Designing a minibinder against HypA

The target was hydrogenase maturation factor HypA.

Target sequence: MHELGIVFHIAKMVENAARQNNVKRIAKVTLEIGEVSAIVNDYLEDCWNWNAKKSELLKDSKLEIINIKAVSYCDACHKEYETVKYGKICPFCGSSNTYLLRGNEANLKEIAVYDDKINKHSKK

Starting binder sequence: VRIIPVEFSFAELIQLLSLLEKIKKSGSKRAEKEFEELFKRAAKENKDSEFYYIFMEIYEELKYQ

All structures and binding effects described here were computed, and none were measured.

Round 1. The edit I54S replaced an isoleucine in the binder's third helix that rested against target H9, K12 and M13. Carrying I54S, the modelled complex appeared less stable than the starting design, which remained the current lead. Serine only grazed target M13, and binder E50 and Y53 lost hydrogen bonds to the target. Reduced nonpolar packing probably contributed in this setting.

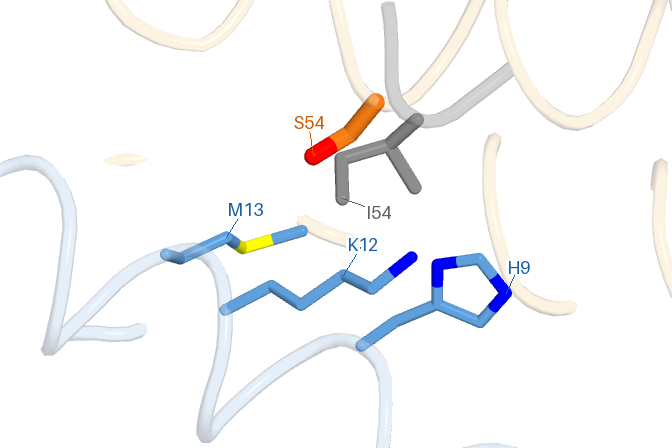
I54S is shown with the old side chain in gray, the new one in orange, and target H9, K12 and M13 in blue. Only one of the repeated predictions is pictured each time, with dashes for its possible hydrogen bonds; some don't hold up in repeat predictions, and the text doesn't count them.

Round 2. V6M changed a binder loop valine that touched target L108 and E110 and shared a backbone hydrogen bond with target K109. The prediction flagged V6M as probably looser than the current lead. Methionine kept those contacts and reached target A17 and I111, while binder E50 lost its hydrogen bond to target N16. Ordering a long, flexible side chain may have cost more than the extra packing returned.

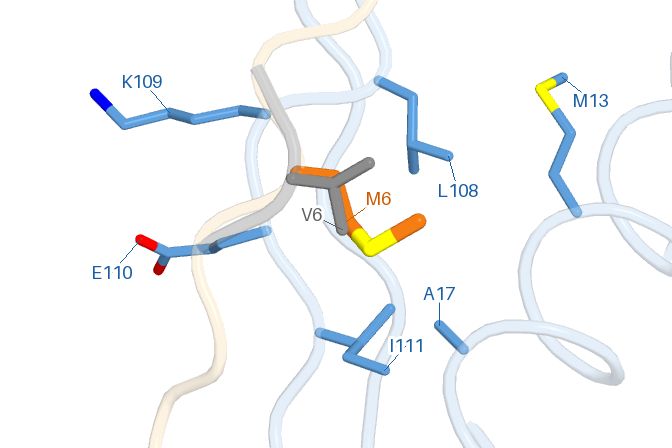
V6M is shown beside target A17, L108, E110 and I111.

Round 3. S18I altered a serine in the binder's first helix that had no lasting contact with the target. All told, the S18I variant was predicted to bind more strongly, and it became the current lead. Isoleucine lay against target H2, probably burying surface that serine could not cover. The bond from binder E50 to target N16 disappeared here too, so losing it did not rule out a gain.

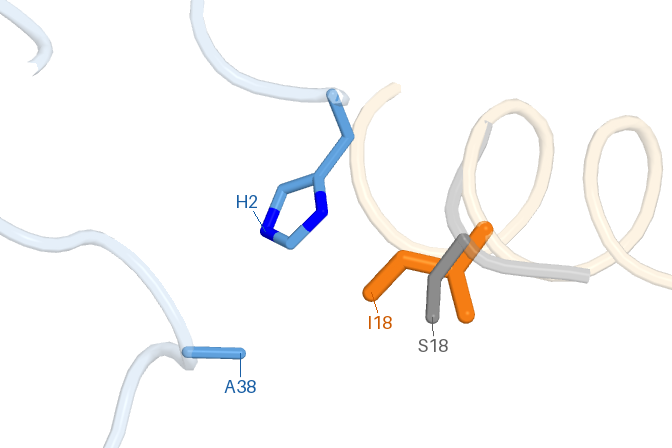
S18I is shown with target H2 and A38.

Round 4. F10L+I14V+E57D shortened three helical side chains. Binder F10 had contacted target I6, I10, L31, I33 and A106 through L108, binder I14 touched target I6 and I39, and binder E57 formed a salt bridge with target K12. Following these edits, predicted binding was enhanced, and all three were carried forward. Binder L10 gave up target I6, L31 and I33 but gained M13, while the other two positions kept their partners. Binder L13 now reached target I6, and binder E21 hydrogen-bonded to target H2. Smaller side chains may have let the first helix settle closer, though no single edit could be credited.

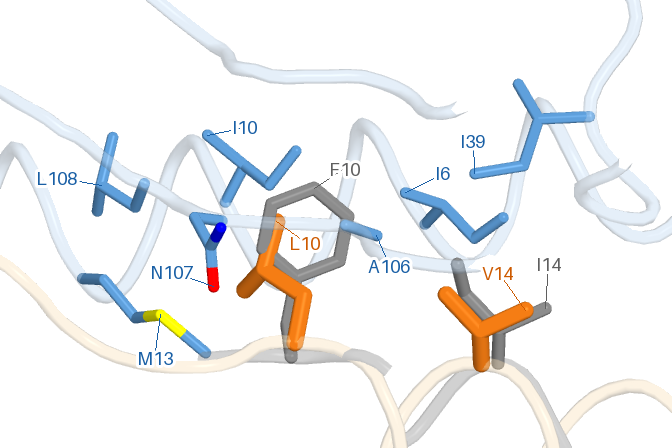
F10L+I14V is shown among target I6, I10, M13, I39 and L108.

Round 5. V1P+I3K+V6M changed the binder's N-terminal stretch, where V1 touched target V113 and Y114, I3 touched target E110 and A112, and V6 touched target L108 and E110. As far as predicted binding went, the combination was about neutral, and the current lead stayed. Proline met target A27, A112 and Y114, lysine formed a salt bridge with target E110, and methionine again reached target A17 and I111. Gains and costs may have cancelled.

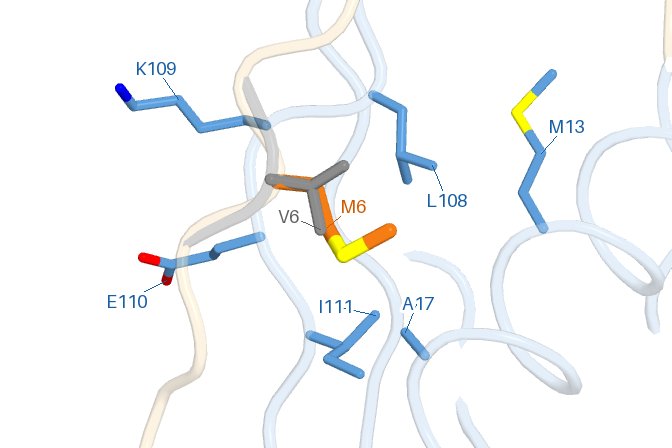
V6M is shown near target A17 and L108 through I111.

Round 6. E7F+F51Q+Y53M came next. Binder E7, in the second strand, had backbone hydrogen bonds to target L108 and K109. Binder loop residue F51 touched target M13, and Y53 in the third helix contacted target N16 and the K12 backbone. Carrying these edits, the modelled complex appeared far less stable than the current lead. Glutamine still touched target M13, but phenylalanine lost the strand bonds and methionine made no persistent contact. Disrupted strand pairing was a plausible contributor.

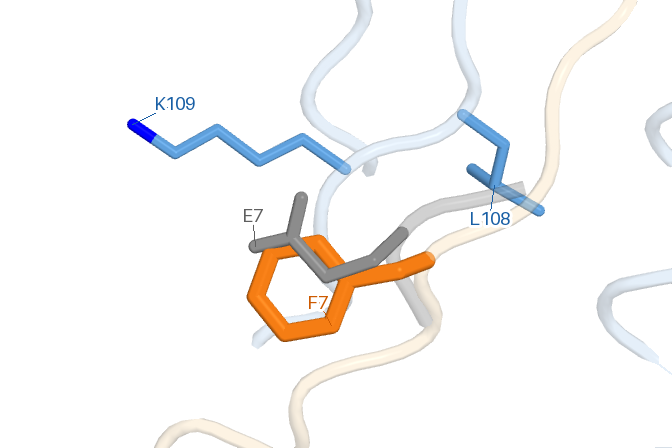
E7F is shown opposite target L108 and K109.

Round 7. R2L+E7L+E21R replaced three charged residues. Binder R2, in the first strand, paired with target V113 and formed a salt bridge with target D115. Binder E7 paired with target L108 and K109, and binder E21, in the first helix, hydrogen-bonded to target M1 and H2. This variant was flagged in the prediction as probably far looser than the current lead. It could not be placed reliably on the target, so no new contacts were available to explain the result.

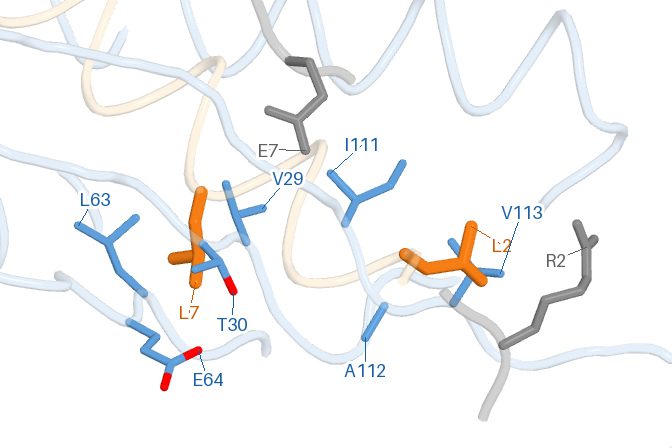
R2L+E7L is shown with the variant laid onto the earlier design's pose, near target V29, T30 and I111 through V113.

Round 8. F51I exchanged the binder loop phenylalanine that leaned on target M13. All told, the F51I variant was expected to bind more weakly than the current lead. Isoleucine kept that contact, but binder Y53 let go of target K12 and N16, and binder L13 left target I6. The aromatic ring may have helped position the surrounding helices.

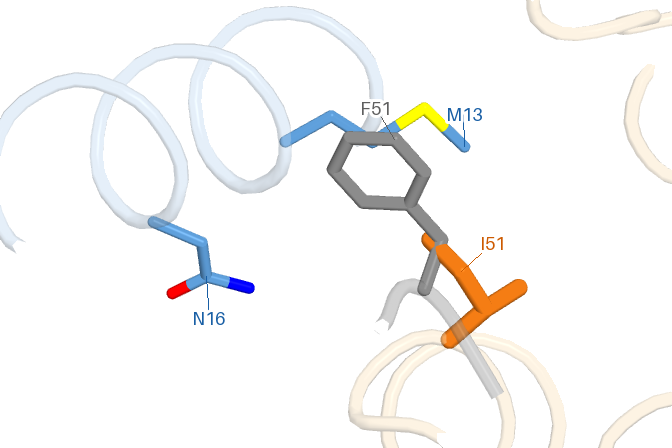
F51I is shown beside target M13 and N16.

Round 9. E7N+A11T+I54S spanned a strand and two helices. Binder E7 paired with target L108 and K109, binder A11 only brushed target A106, and binder I54 touched target H9 and M13. Following these edits, computed binding was enhanced, and the variant became the current lead. Asparagine preserved the backbone pairing, threonine touched target E105 and hydrogen-bonded to target A106 through both backbone and side chain, and serine retained target H9. The threonine bonds offered a likely explanation, but were not tested in isolation. I54S, unfavorable alone in round 1, may simply have been tolerated here.

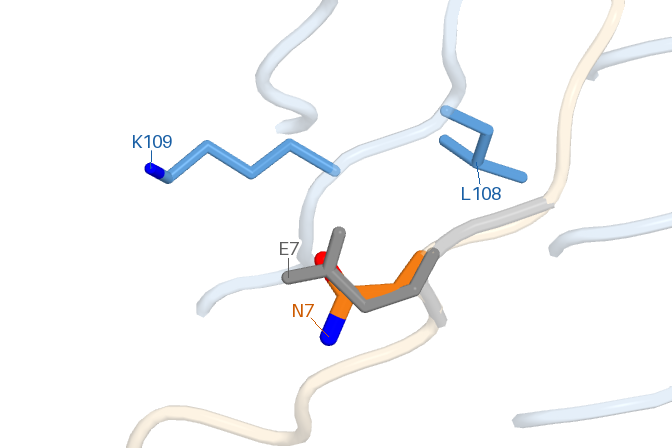
E7N is shown opposite target L108 and K109.

Round 10. I3K+V6M+F8I altered binder I3 and V6, which lay along target L108, E110 and A112, and the second strand's F8, which touched target M13 and paired with target L108. As far as predicted binding went, the set was detrimental, and it was dropped. Lysine formed a salt bridge with target E110, methionine added target A17 and I111, and isoleucine touched target M13 and L108. Binder L17 lost target H9, but the contacts gave no clear explanation.

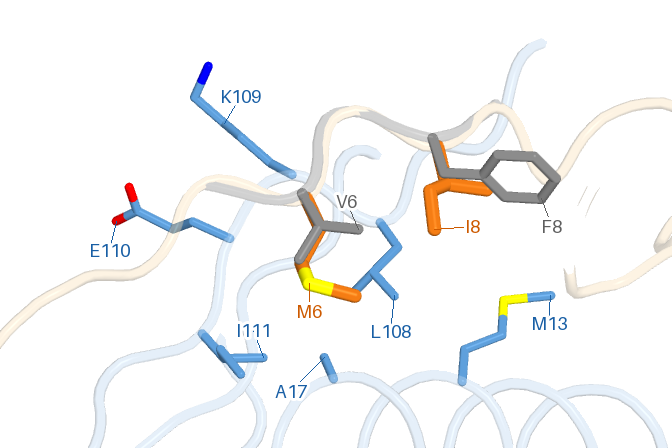
V6M+F8I is shown with target M13, A17, L108 and I111.

Round 11. In V1P+V6M+S9N, the two binder valines had touched target V113, Y114, L108 and E110, while the second strand's S9 skimmed target A106 and N107. Carrying these edits, the modelled complex appeared less stable than the current lead. Proline traded target V113 for A27, methionine added its usual contacts, and asparagine remained peripheral. The cost of V6M may have gone uncompensated.

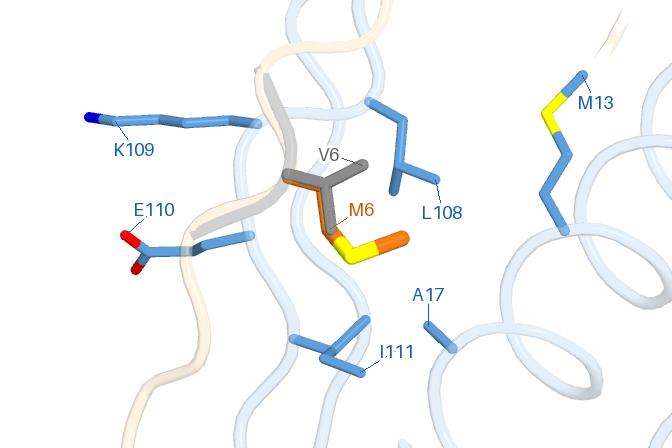
V6M is shown among target M13, A17, L108 and I111.

Round 12. I3K+F8I+T11R replaced binder residues that contacted target E110 and A112, target M13 and L108, and target E105 and A106, respectively. The prediction flagged the variant as probably much looser than the current lead. Lysine bridged to target E110 but sat near the like charge of target K28. Isoleucine lost target M13, and arginine lost the hydrogen bonds to target A106. These penalties probably added up.

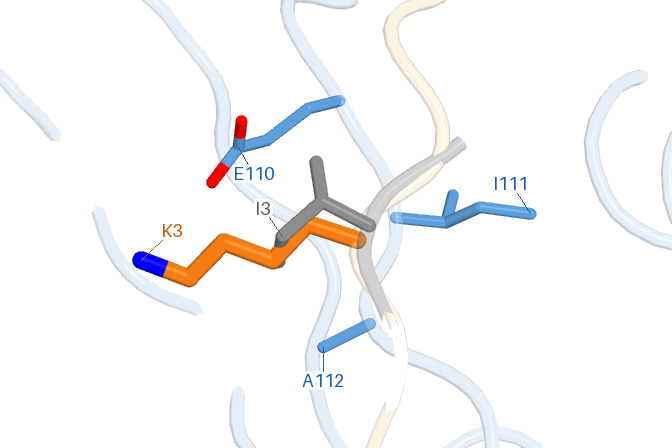
I3K is shown beside target E110, I111 and A112.

Round 13. V1Y+R2W+E21I changed binder V1 and R2, which lay along target V113 and Y114, and binder E21, which hydrogen-bonded to target M1 and H2. All told, the variant was predicted to bind far more weakly than the current lead. Tyrosine touched target A27, A112 and Y114, and tryptophan stayed paired with target V113. Isoleucine touched target H2 without hydrogen bonds, and binder I4 and L17 lost target V113 and H9, respectively. A weaker polar anchor or the added aromatic bulk could have been responsible.

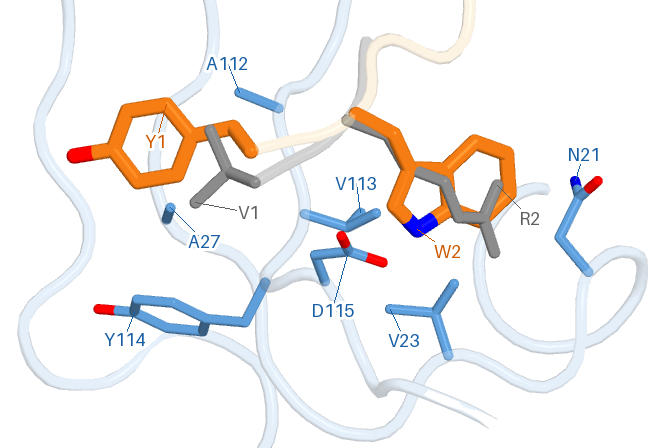
V1Y+R2W is shown near target A27 and A112 through D115.

Round 14. V6M returned alone, with the binder valine still against target L108 and E110. Following V6M, predicted binding was reduced relative to the current lead. Methionine again added target A17 and I111, and no contact was lost. The contacts did not explain the decline, although it agreed with round 2.

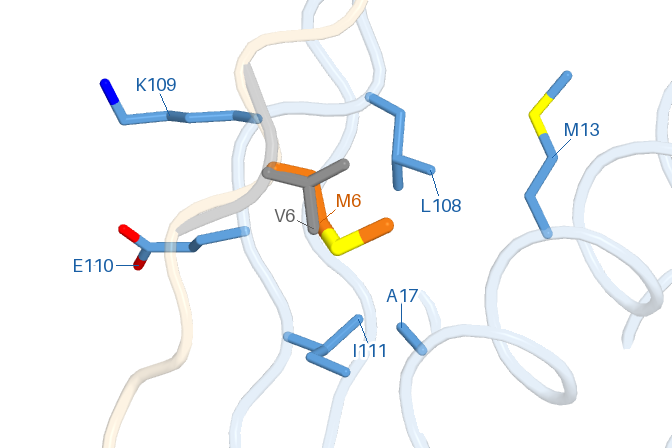
V6M is shown alongside target A17, L108, E110 and I111.

Round 15. R2Y+F8V+S9M edited both binder strands, where R2 paired with target V113, F8 touched target M13, and S9 grazed target A106 and N107. As far as computed binding went, the combination was strongly detrimental, and it was not kept. Tyrosine added contact with target D115 and methionine stayed marginal, while valine lost target M13 and binder L17 lost target H9. Poorer packing against that target helix was a possible cause.

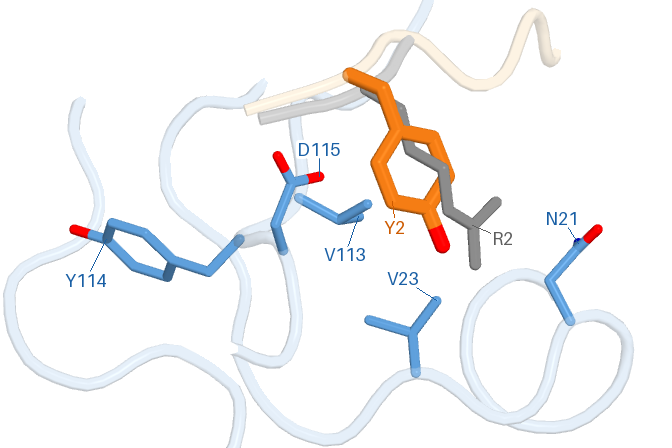
R2Y is shown with target V113, Y114 and D115.

Round 16. F8I alone replaced the binder phenylalanine that rested on target M13 and paired with target L108. Carrying F8I, the modelled complex appeared less stable than the current lead. Isoleucine kept the backbone bond but lost target M13. Since it had reached that residue in round 10, also a predicted loss, the ring's broad shape may have mattered more than contact alone.

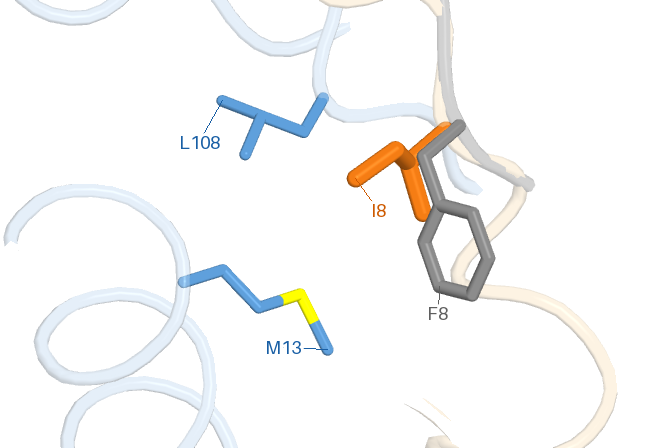
F8I is shown beside target M13 and L108.

The best design overall came from round 9 and carried E7N+F10L+A11T+I14V+S18I+I54S+E57D. It was predicted to bind far better than the starting design, with a confidently modelled interface.

Final binder sequence: VRIIPVNFSLTELVQLLILLEKIKKSGSKRAEKEFEELFKRAAKENKDSEFYYSFMDIYEELKYQ

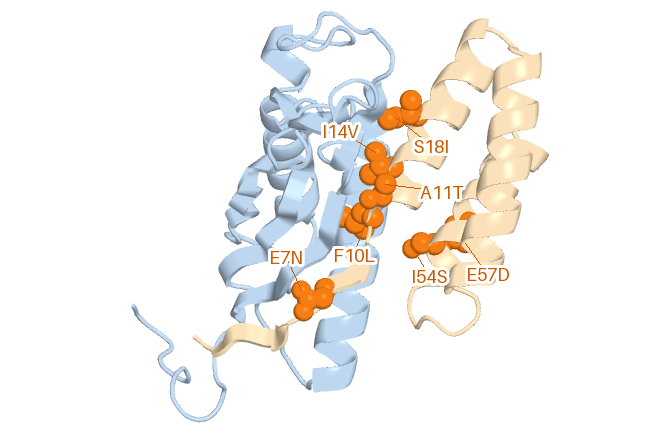
The final complex is shown with the target in pale blue, the binder in pale orange, and side chains that differ from the start as orange spheres.

The predictions favored a binder that paired its backbone with the target strand from A106 to V113, using binder positions 2, 4, 6, 7, 10 and 11. Along this stretch they preferred compact valine at position 6 and aromatic phenylalanine at 8. Polar glutamate or asparagine at 7 preserved the pairing, and threonine at 11 supplied hydrogen bonds within a favorable set of edits.

Against the target's N-terminal helix, the predictions favored moderate nonpolar side chains at binder positions 10, 13, 14, 17 and 18, with the clearest evidence for I18. The best design also kept binder F51 on target M13, an acid at binder position 57 facing target K12, and binder E21 bonded to target M1 and H2.

The predictions argued against V6M, F8I and F51I, each tested alone, and I54S appeared in a gain only alongside other edits. Nonpolar residues at binder position 7, arginine at 11, and replacements of binder R2 or E21 all accompanied large predicted losses, but only in combinations, so their individual costs remained uncertain.